# Editing a minibinder against GrpE

The target is the bacterial protein GrpE.

Target sequence: MNEKDNQTTSEPENEQEIIDVNDSGEQPEENETEQPQEEAVENDEIAKLQQEKDETYNRLVRLQAEFDNYKRRTLKEREADRKYKSQDLITELLPAIDNFERALQVEVTEENKSIIDGIMMVYRQLQEALTSQGVEPIKTEGEVFDPNLHHAVMQIEDENMDSNTVVEELQKGYQLKDRVIRPAMVKVNK

Starting binder: PPDDDEDEDEDEREDEDDDEEYRRLARMVIRILKKAMPLLAKLNDPKARRAAFQFRRTLRRLERYL

Folding the sequences together gives this model.
Amino acid sequence: MNEKDNQTTSEPENEQEIIDVNDSGEQPEENETEQPQEEAVENDEIAKLQQEKDETYNRLVRLQAEFDNYKRRTLKEREADRKYKSQDLITELLPAIDNFERALQVEVTEENKSIIDGIMMVYRQLQEALTSQGVEPIKTEGEVFDPNLHHAVMQIEDENMDSNTVVEELQKGYQLKDRVIRPAMVKVNK
Amino acid sequence: PPDDDEDEDEDEREDEDDDEEYRRLARMVIRILKKAMPLLAKLNDPKARRAAFQFRRTLRRLERYL
């Protein structure tokens, strides 16, 4: 290993294997100086390319990490949008469903029994469609009052009943999956 | 490890499936409301008429989206 080839260049040991010209004879033409200069230029170009490769690789890794973070955030946002896509439709339907339920409270007669039976069947189909989307009525009577689920519009004091208990449902509440769309309006025992 | 085309294809298919599920629900609700309105009309009850009116409004909105 002569001074012209390697000792002044710390990189060539790893890369000289590819570029090392074994024609290092001590009896060179006047072009021998040109060989070491050509090897040094060639090694410098290889070192530049390796540095560019490493820099490009590091940028790729960084970009990939940034893309993975964006992808994960975007998937979470899409999942939330999908999860609650029906909320506006269901919120619009709730007052109509309330009136539907009130209409079913009419007195059943021999004249209207067939019509009421038909309406009850349609009502059941509507509830099943809501359930298929993850819409469930909020449980009320007999439950412990929960201000996240219930809205107390009346309070009574009955020592024969447990405190903080929902006594009666006055208006159905609904939740879409784990989001309360409308709290249940209830009467609570203090 | 780089992302591949399979991940993108799965995301597009899931979004299309979710949109179709929403439209399927909307069509089902339209069908149900159309059954309910004439039955509610036959009751001759003010609460039934109010429900039918509200259902008609919702039905018009759904049909515009589809």

Nothing here has been assayed: all structures and all effects on binding are computed predictions.

## Round 1: Y65F

With Y65F, predicted binding is tighter than for the starting design, our first incumbent. Tyr65, near the end of the binder's second helix, makes no lasting contact, whereas Phe65 rests against target Asp88, Leu89 and Glu92. Losing the hydroxyl probably lets the ring settle against the leucine and the carbon stems of the acidic residues. This variant becomes the incumbent.

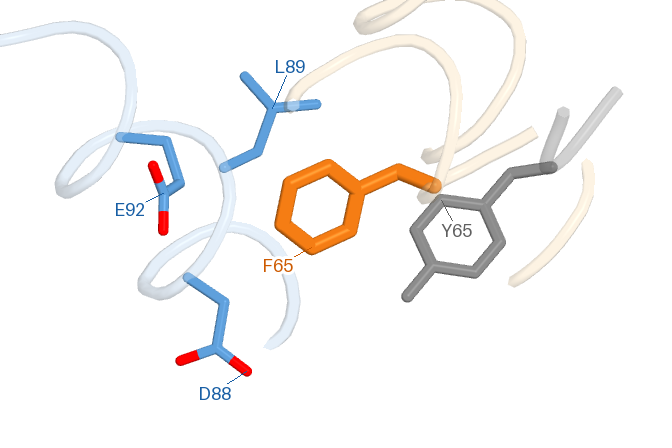
Y65F beside target Asp88, Leu89 and Glu92, with the old side chain gray, the new one orange and the target's residues blue. Only one of the repeated predictions is pictured each time, with dashes for its possible hydrogen bonds; only those that persist from model to model count as bonds in the text.

## Round 2: D18Y/K42M

Engineered into the incumbent, D18Y/K42M is predicted to preserve binding. In the binder's first helix, Tyr18 still touches target Arg82 but gives up the aspartate's salt bridge to it and its contact with Lys85. Met42 meets target Ile115 as the lysine does. That salt bridge appears dispensable here, though the methionine could be compensating. The incumbent stays.

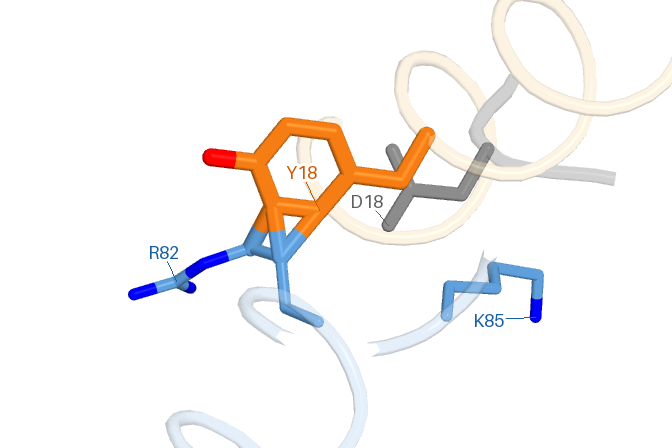
D18Y with target Arg82 and Lys85.

## Round 3: Y22F/F55I

The predicted effect of Y22F/F55I is favorable for binding. Phe22, in the first helix, keeps the tyrosine's contacts with target Lys85, Ser86 and Leu89, so the hydroxyl seems unnecessary. In the second helix, Ile55 retains target Phe100 but loses the old ring's contact with Ala96. The contacts do not explain the gain, and neither edit can be credited separately. Both enter the incumbent.

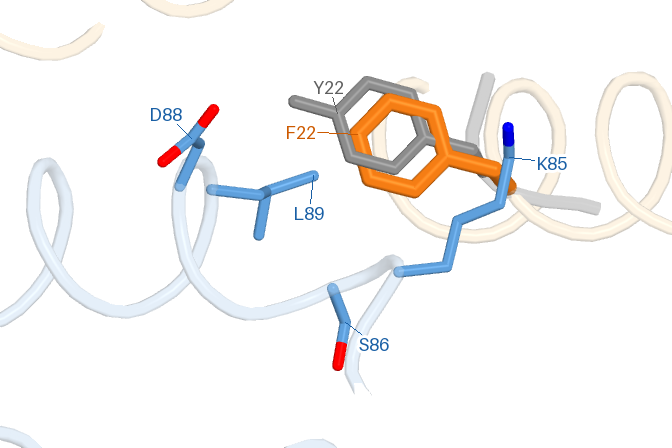
Y22F with target Lys85, Ser86, Asp88 and Leu89.

## Round 4: D19N/Q54N/R64G

Judging by the prediction, the D19N/Q54N/R64G variant may well bind as tightly as the incumbent. Binder Asn19 turns a salt bridge with target Lys85 into a hydrogen bond, and Gly64 abandons a salt bridge with target Glu92. The shortened Asn54 leaves target Pro95 but hydrogen-bonds to Asn99. Exposed ion pairs compete with water, which may make their loss inexpensive. No edit is kept.

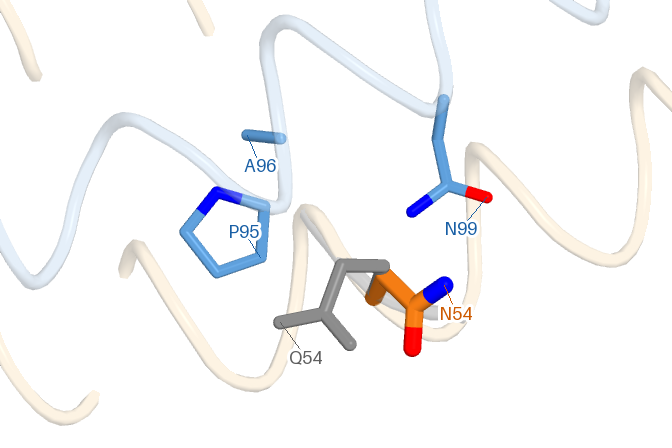
Q54N with target Pro95, Ala96 and Asn99.

## Round 5: D11L/E14M/Q54N

D11L/E14M/Q54N leaves predicted binding on par with the incumbent. In the binder's acidic opening stretch, Leu11 exchanges a salt bridge with target Arg78 for packing against Leu75 and Arg78. Met14 only grazes target Arg82, with which the glutamate pairs. Binder Asn54 again hydrogen-bonds to target Asn99. New contacts may offset the lost charges, and the incumbent stands.

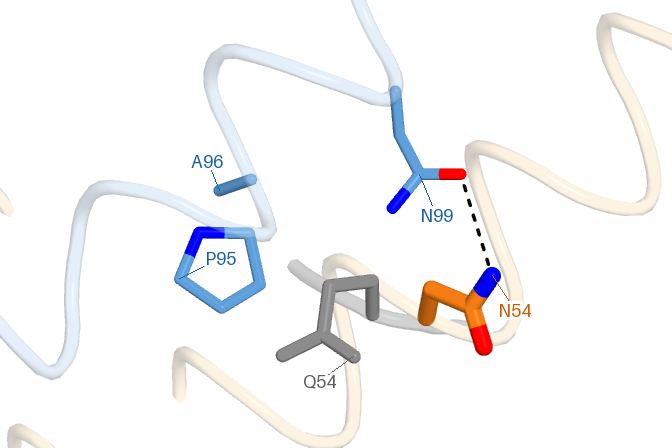
Q54N beside target Pro95, Ala96 and Asn99.

## Round 6: D15E/D18E/L43M

Introduced into the incumbent, D15E/D18E/L43M is expected to maintain binding. Binder Glu15 loses an already marginal contact, while Glu18 preserves the salt bridge to target Arg82. At the end of the first helix, Leu43 touches target Asn112, Ile115 and Ile116; methionine instead touches Val106, Ile115 and Ile119. This largely nonpolar patch seems to accept either side chain. The edits are set aside.

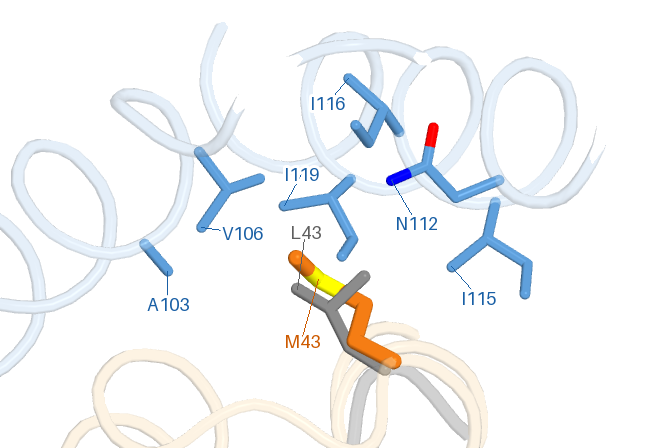
L43M with target Ala103, Val106, Asn112, Ile115, Ile116 and Ile119.

## Round 7: A51K

The computed effect of A51K is unfavorable for binding. Ala51, in the second helix, lies against target Asn99. Lysine extends to target Arg102 as well, while binder Lys47 loses its hold on Arg102 and Val106. A long, positive side chain beside an arginine plausibly brings both crowding and repulsion. Ala51 stays.

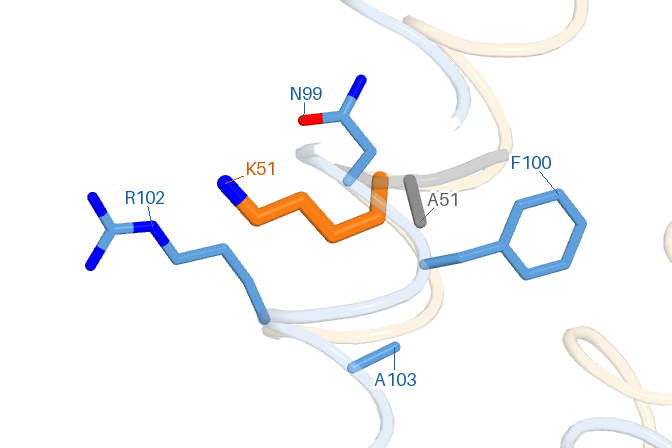
A51K with target Asn99, Phe100, Arg102 and Ala103.

## Round 8: L40Y

Taken alone, the L40Y variant is predicted to bind far less tightly than the incumbent. Leu40, late in the first helix, touches target Ile119. Tyrosine keeps that contact, adds target Phe100 and Ala103, and hydrogen-bonds to the Phe100 backbone. Extra contacts need not mean a better fit: the large ring and its hydroxyl may be hard to accommodate in this nonpolar site. Leu40 is retained.

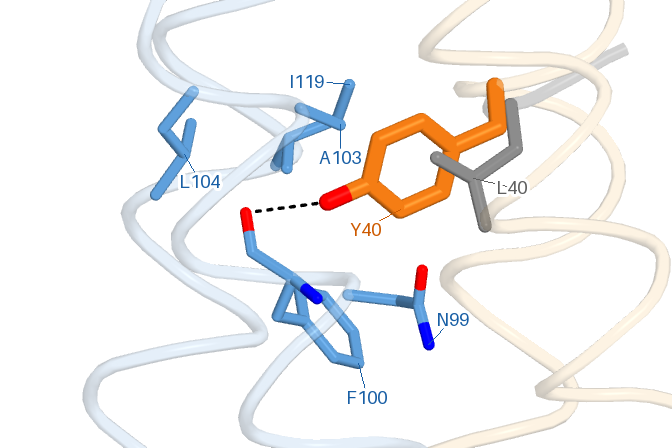
L40Y with target Asn99, Phe100, Ala103, Leu104 and Ile119.

## Round 9: D11E/A26N/M28F

With D11E/A26N/M28F, modelled binding is level with the incumbent. Binder Glu11 conserves the salt bridge to target Arg78, and Asn26 presses on target Leu89, which alanine only brushes. Phe28 merely skims target Gln125 and Ala129, loosening the methionine's contact with Ala129. These small shifts may cancel. The incumbent is unchanged.

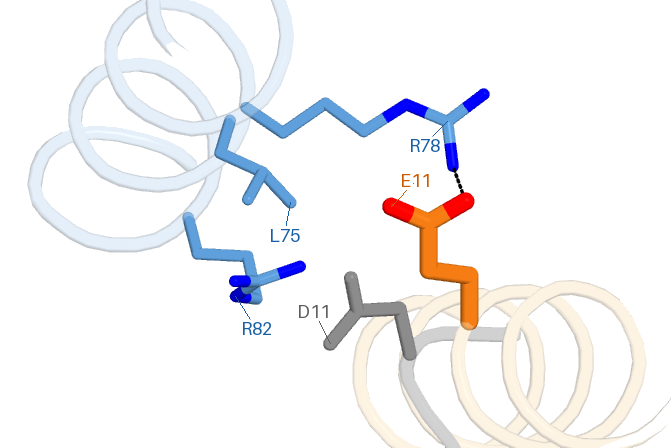
D11E with target Leu75, Arg78 and Arg82.

## Round 10: A36V/R61E

Built into the incumbent, A36V/R61E is predicted to loosen binding. In the first helix, Val36 adds target Ile119 and Val122 to the alanine's contact with Phe100, but binder Leu40 loses Ile119. In the second, Glu61 replaces a salt bridge to target Glu92 with a close approach of like charges. Crowding, repulsion or both could be responsible. Neither edit is kept.

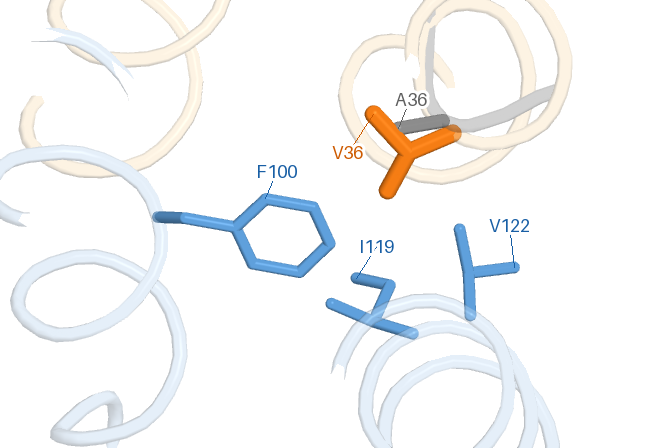
A36V with target Phe100, Ile119 and Val122.

## Round 11: A26G/L33F/Q54M

The predicted effect of A26G/L33F/Q54M is neutral. Binder Gly26, like alanine, scarcely meets target Leu89. Phe33 extends the leucine's contact with target Leu93 to Ala96 and Leu126, and Met54 adds target Ala96 to Pro95 and Asn99. Binder Thr58, Arg61 and Phe65 meanwhile shed contacts, so packing seems redistributed rather than improved. The incumbent stays.

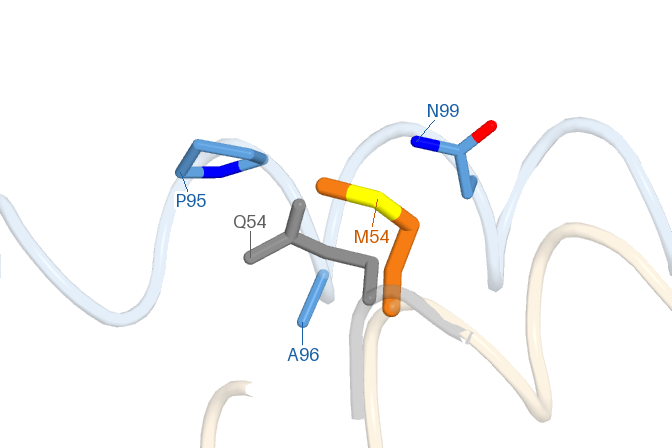
Q54M with target Pro95, Ala96 and Asn99.

## Round 12: M28R

On its own, the M28R variant may well bind as tightly as the incumbent, according to the prediction. Arg28, in the first helix, lies against target Ala129 just as methionine does. Its carbon stem probably supplies the contact while its charge stays in water, as suits an edge position. Met28 remains.

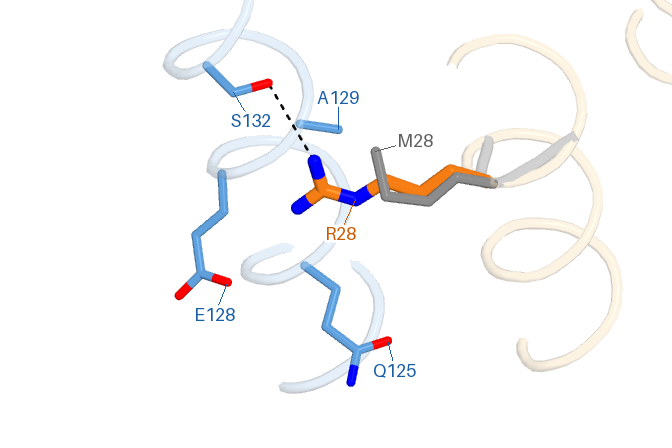
M28R with target Gln125, Glu128, Ala129 and Ser132.

## Round 13: D15Y/D45L

D15Y/D45L gives predicted binding comparable to the incumbent's. Binder Tyr15 loses the aspartate's faint contacts with target Arg78 and Arg82. In the loop between the binder's helices, Leu45 touches target Val106, as the aspartate does. A more hydrophobic side chain reaches no new partner there, which may explain the lack of gain. Neither edit is adopted.

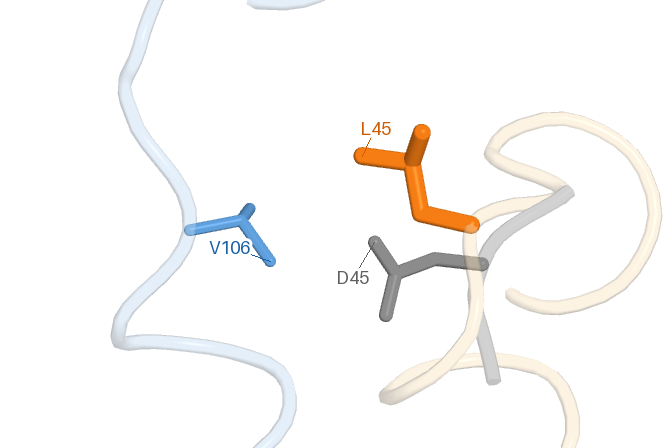
D45L with target Val106.

## Round 14: I32S/K47I/A51P

Engineered into the incumbent, I32S/K47I/A51P is predicted to tighten binding. Binder Ser32 keeps target Leu126 but releases Gln125. Early in the second helix, Ile47 keeps target Val106 and leaves Arg102, while Pro51 extends the alanine's contact with target Asn99 to Arg102 and Ala103. Removing a positive charge near Arg102 and packing a compact ring there may both help, but no edit is isolated. All are carried into the new incumbent.

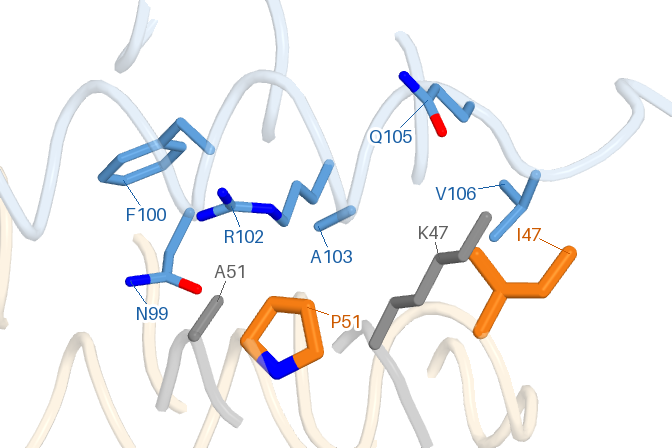
A51P and K47I with target Asn99, Phe100, Arg102, Ala103, Gln105 and Val106.

## Round 15: D11L/E14Q

The computed effect of D11L/E14Q on binding is neutral. Binder Leu11 replaces the salt bridge to target Arg78 with packing and a backbone hydrogen bond. Gln14 still lies against target Arg82, without the glutamate's charge pairing. As in round 5, these charges appear replaceable. The incumbent stands.

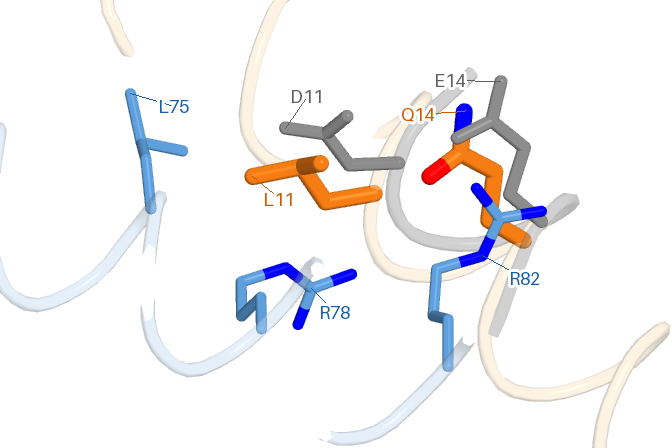
D11L and E14Q with target Leu75, Arg78 and Arg82.

## Round 16: D18F/I55V

The D18F/I55V variant is expected to bind far less tightly than the incumbent. Binder Phe18 touches target Arg82 but cannot form the aspartate's salt bridge. Ile55 now nestles against target Ala96, Asn99 and Phe100, whereas the shorter valine only grazes Ala96 and Phe100. Since an aromatic residue at 18 is tolerated in round 2, underfilling at 55 is the likelier cause, though the edits are not separated. Both are discarded.

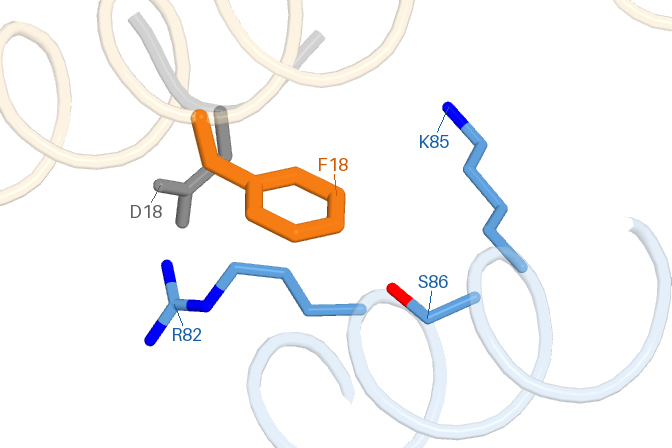
D18F with target Arg82, Lys85 and Ser86.

## Round 17: A36G

With A36G, predicted binding is looser than the incumbent's. Binder Ala36 now sets its methyl group against target Phe100 and Val122, which glycine hardly reaches. The edit probably leaves a gap and may also destabilize the first helix. Together with round 10, this suggests that alanine is about the size the site accommodates. Ala36 stays.

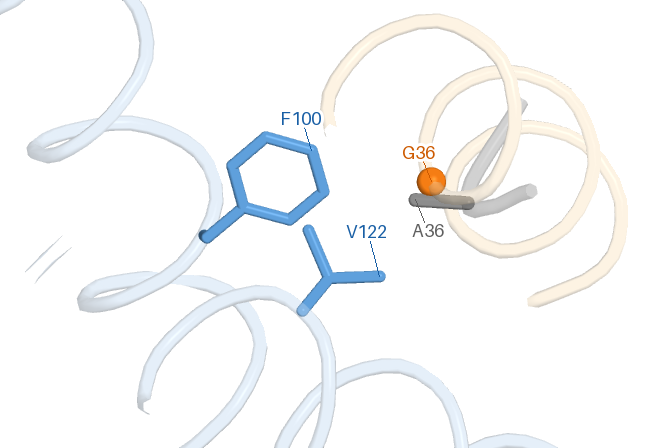
A36G with target Phe100 and Val122.

## Round 18: D11L/P38A/P51K

Placed in the incumbent, D11L/P38A/P51K is predicted to weaken binding. Binder Leu11 again trades its salt bridge for packing on target Leu75 and Arg78, and residue 38 makes no lasting contact either way. Lys51 keeps the proline's partners, target Asn99, Arg102 and Ala103, but binder Leu43 and Ile47 lose Val106, and Ala48 loses Ala103. Round 7 makes the lysine the leading suspect, although P38A could alter the helix. The incumbent is retained.

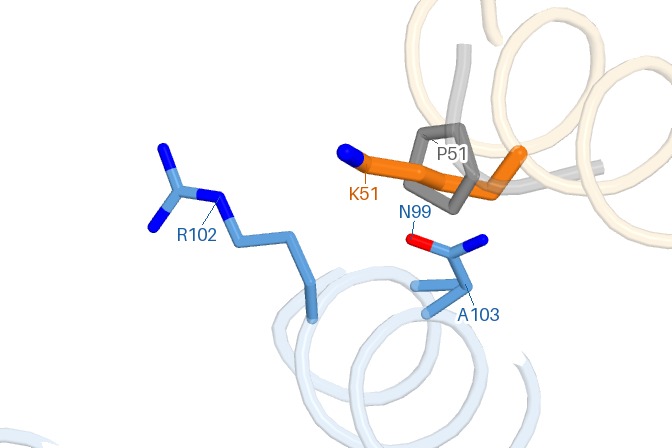
P51K with target Asn99, Arg102 and Ala103.

## What the predictions favor

The best design is the round 14 variant, carrying Y22F/I32S/K47I/A51P/F55I/Y65F. Its predicted binding is far better than that of the start, and its interface is modelled with confidence.

Final binder: PPDDDEDEDEDEREDEDDDEEFRRLARMVIRSLKKAMPLLAKLNDPIARRPAFQIRRTLRRLERFL

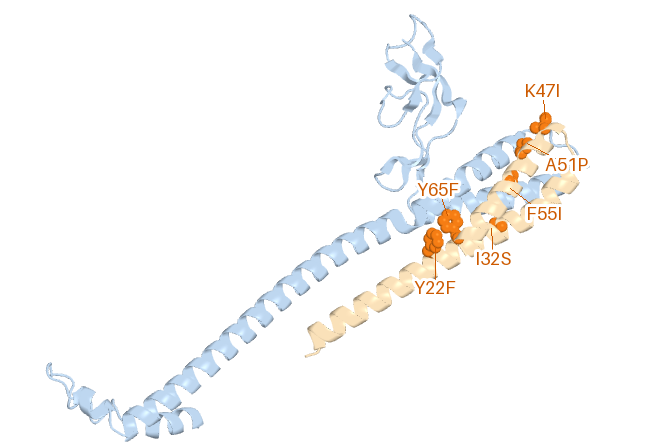
The final complex, with the target pale blue, the binder pale orange and side chains that differ from the start as orange spheres.

The predictions favor a closely fitted, nonpolar core. Around target Phe100, Ile119 and Val122, they prefer alanine at binder position 36, leucine at 40 and, less certainly, isoleucine at 55. Binder Val29 covers target Leu93 and Leu126, while leucine or methionine at 43 meets target Val106 and Ile115. Phenylalanines at binder 22 and 65 suit the surface around target Leu89, with the direct evidence at 65. Near target Arg102 and Val106, the favored binder has uncharged Ile47 and compact Pro51, introduced together with Ser32.

The binder's acidic residues from 11 to 19 complement target Arg78, Arg82 and Lys85, but most tolerate replacement, as do binder positions 28, 45 and 54. The clearest edits to avoid are tyrosine at 40, lysine at 51 and glycine at 36. Valine at 36 or 55, and glutamate at 61 facing target Glu92, are also suspect, though each is seen only alongside another edit.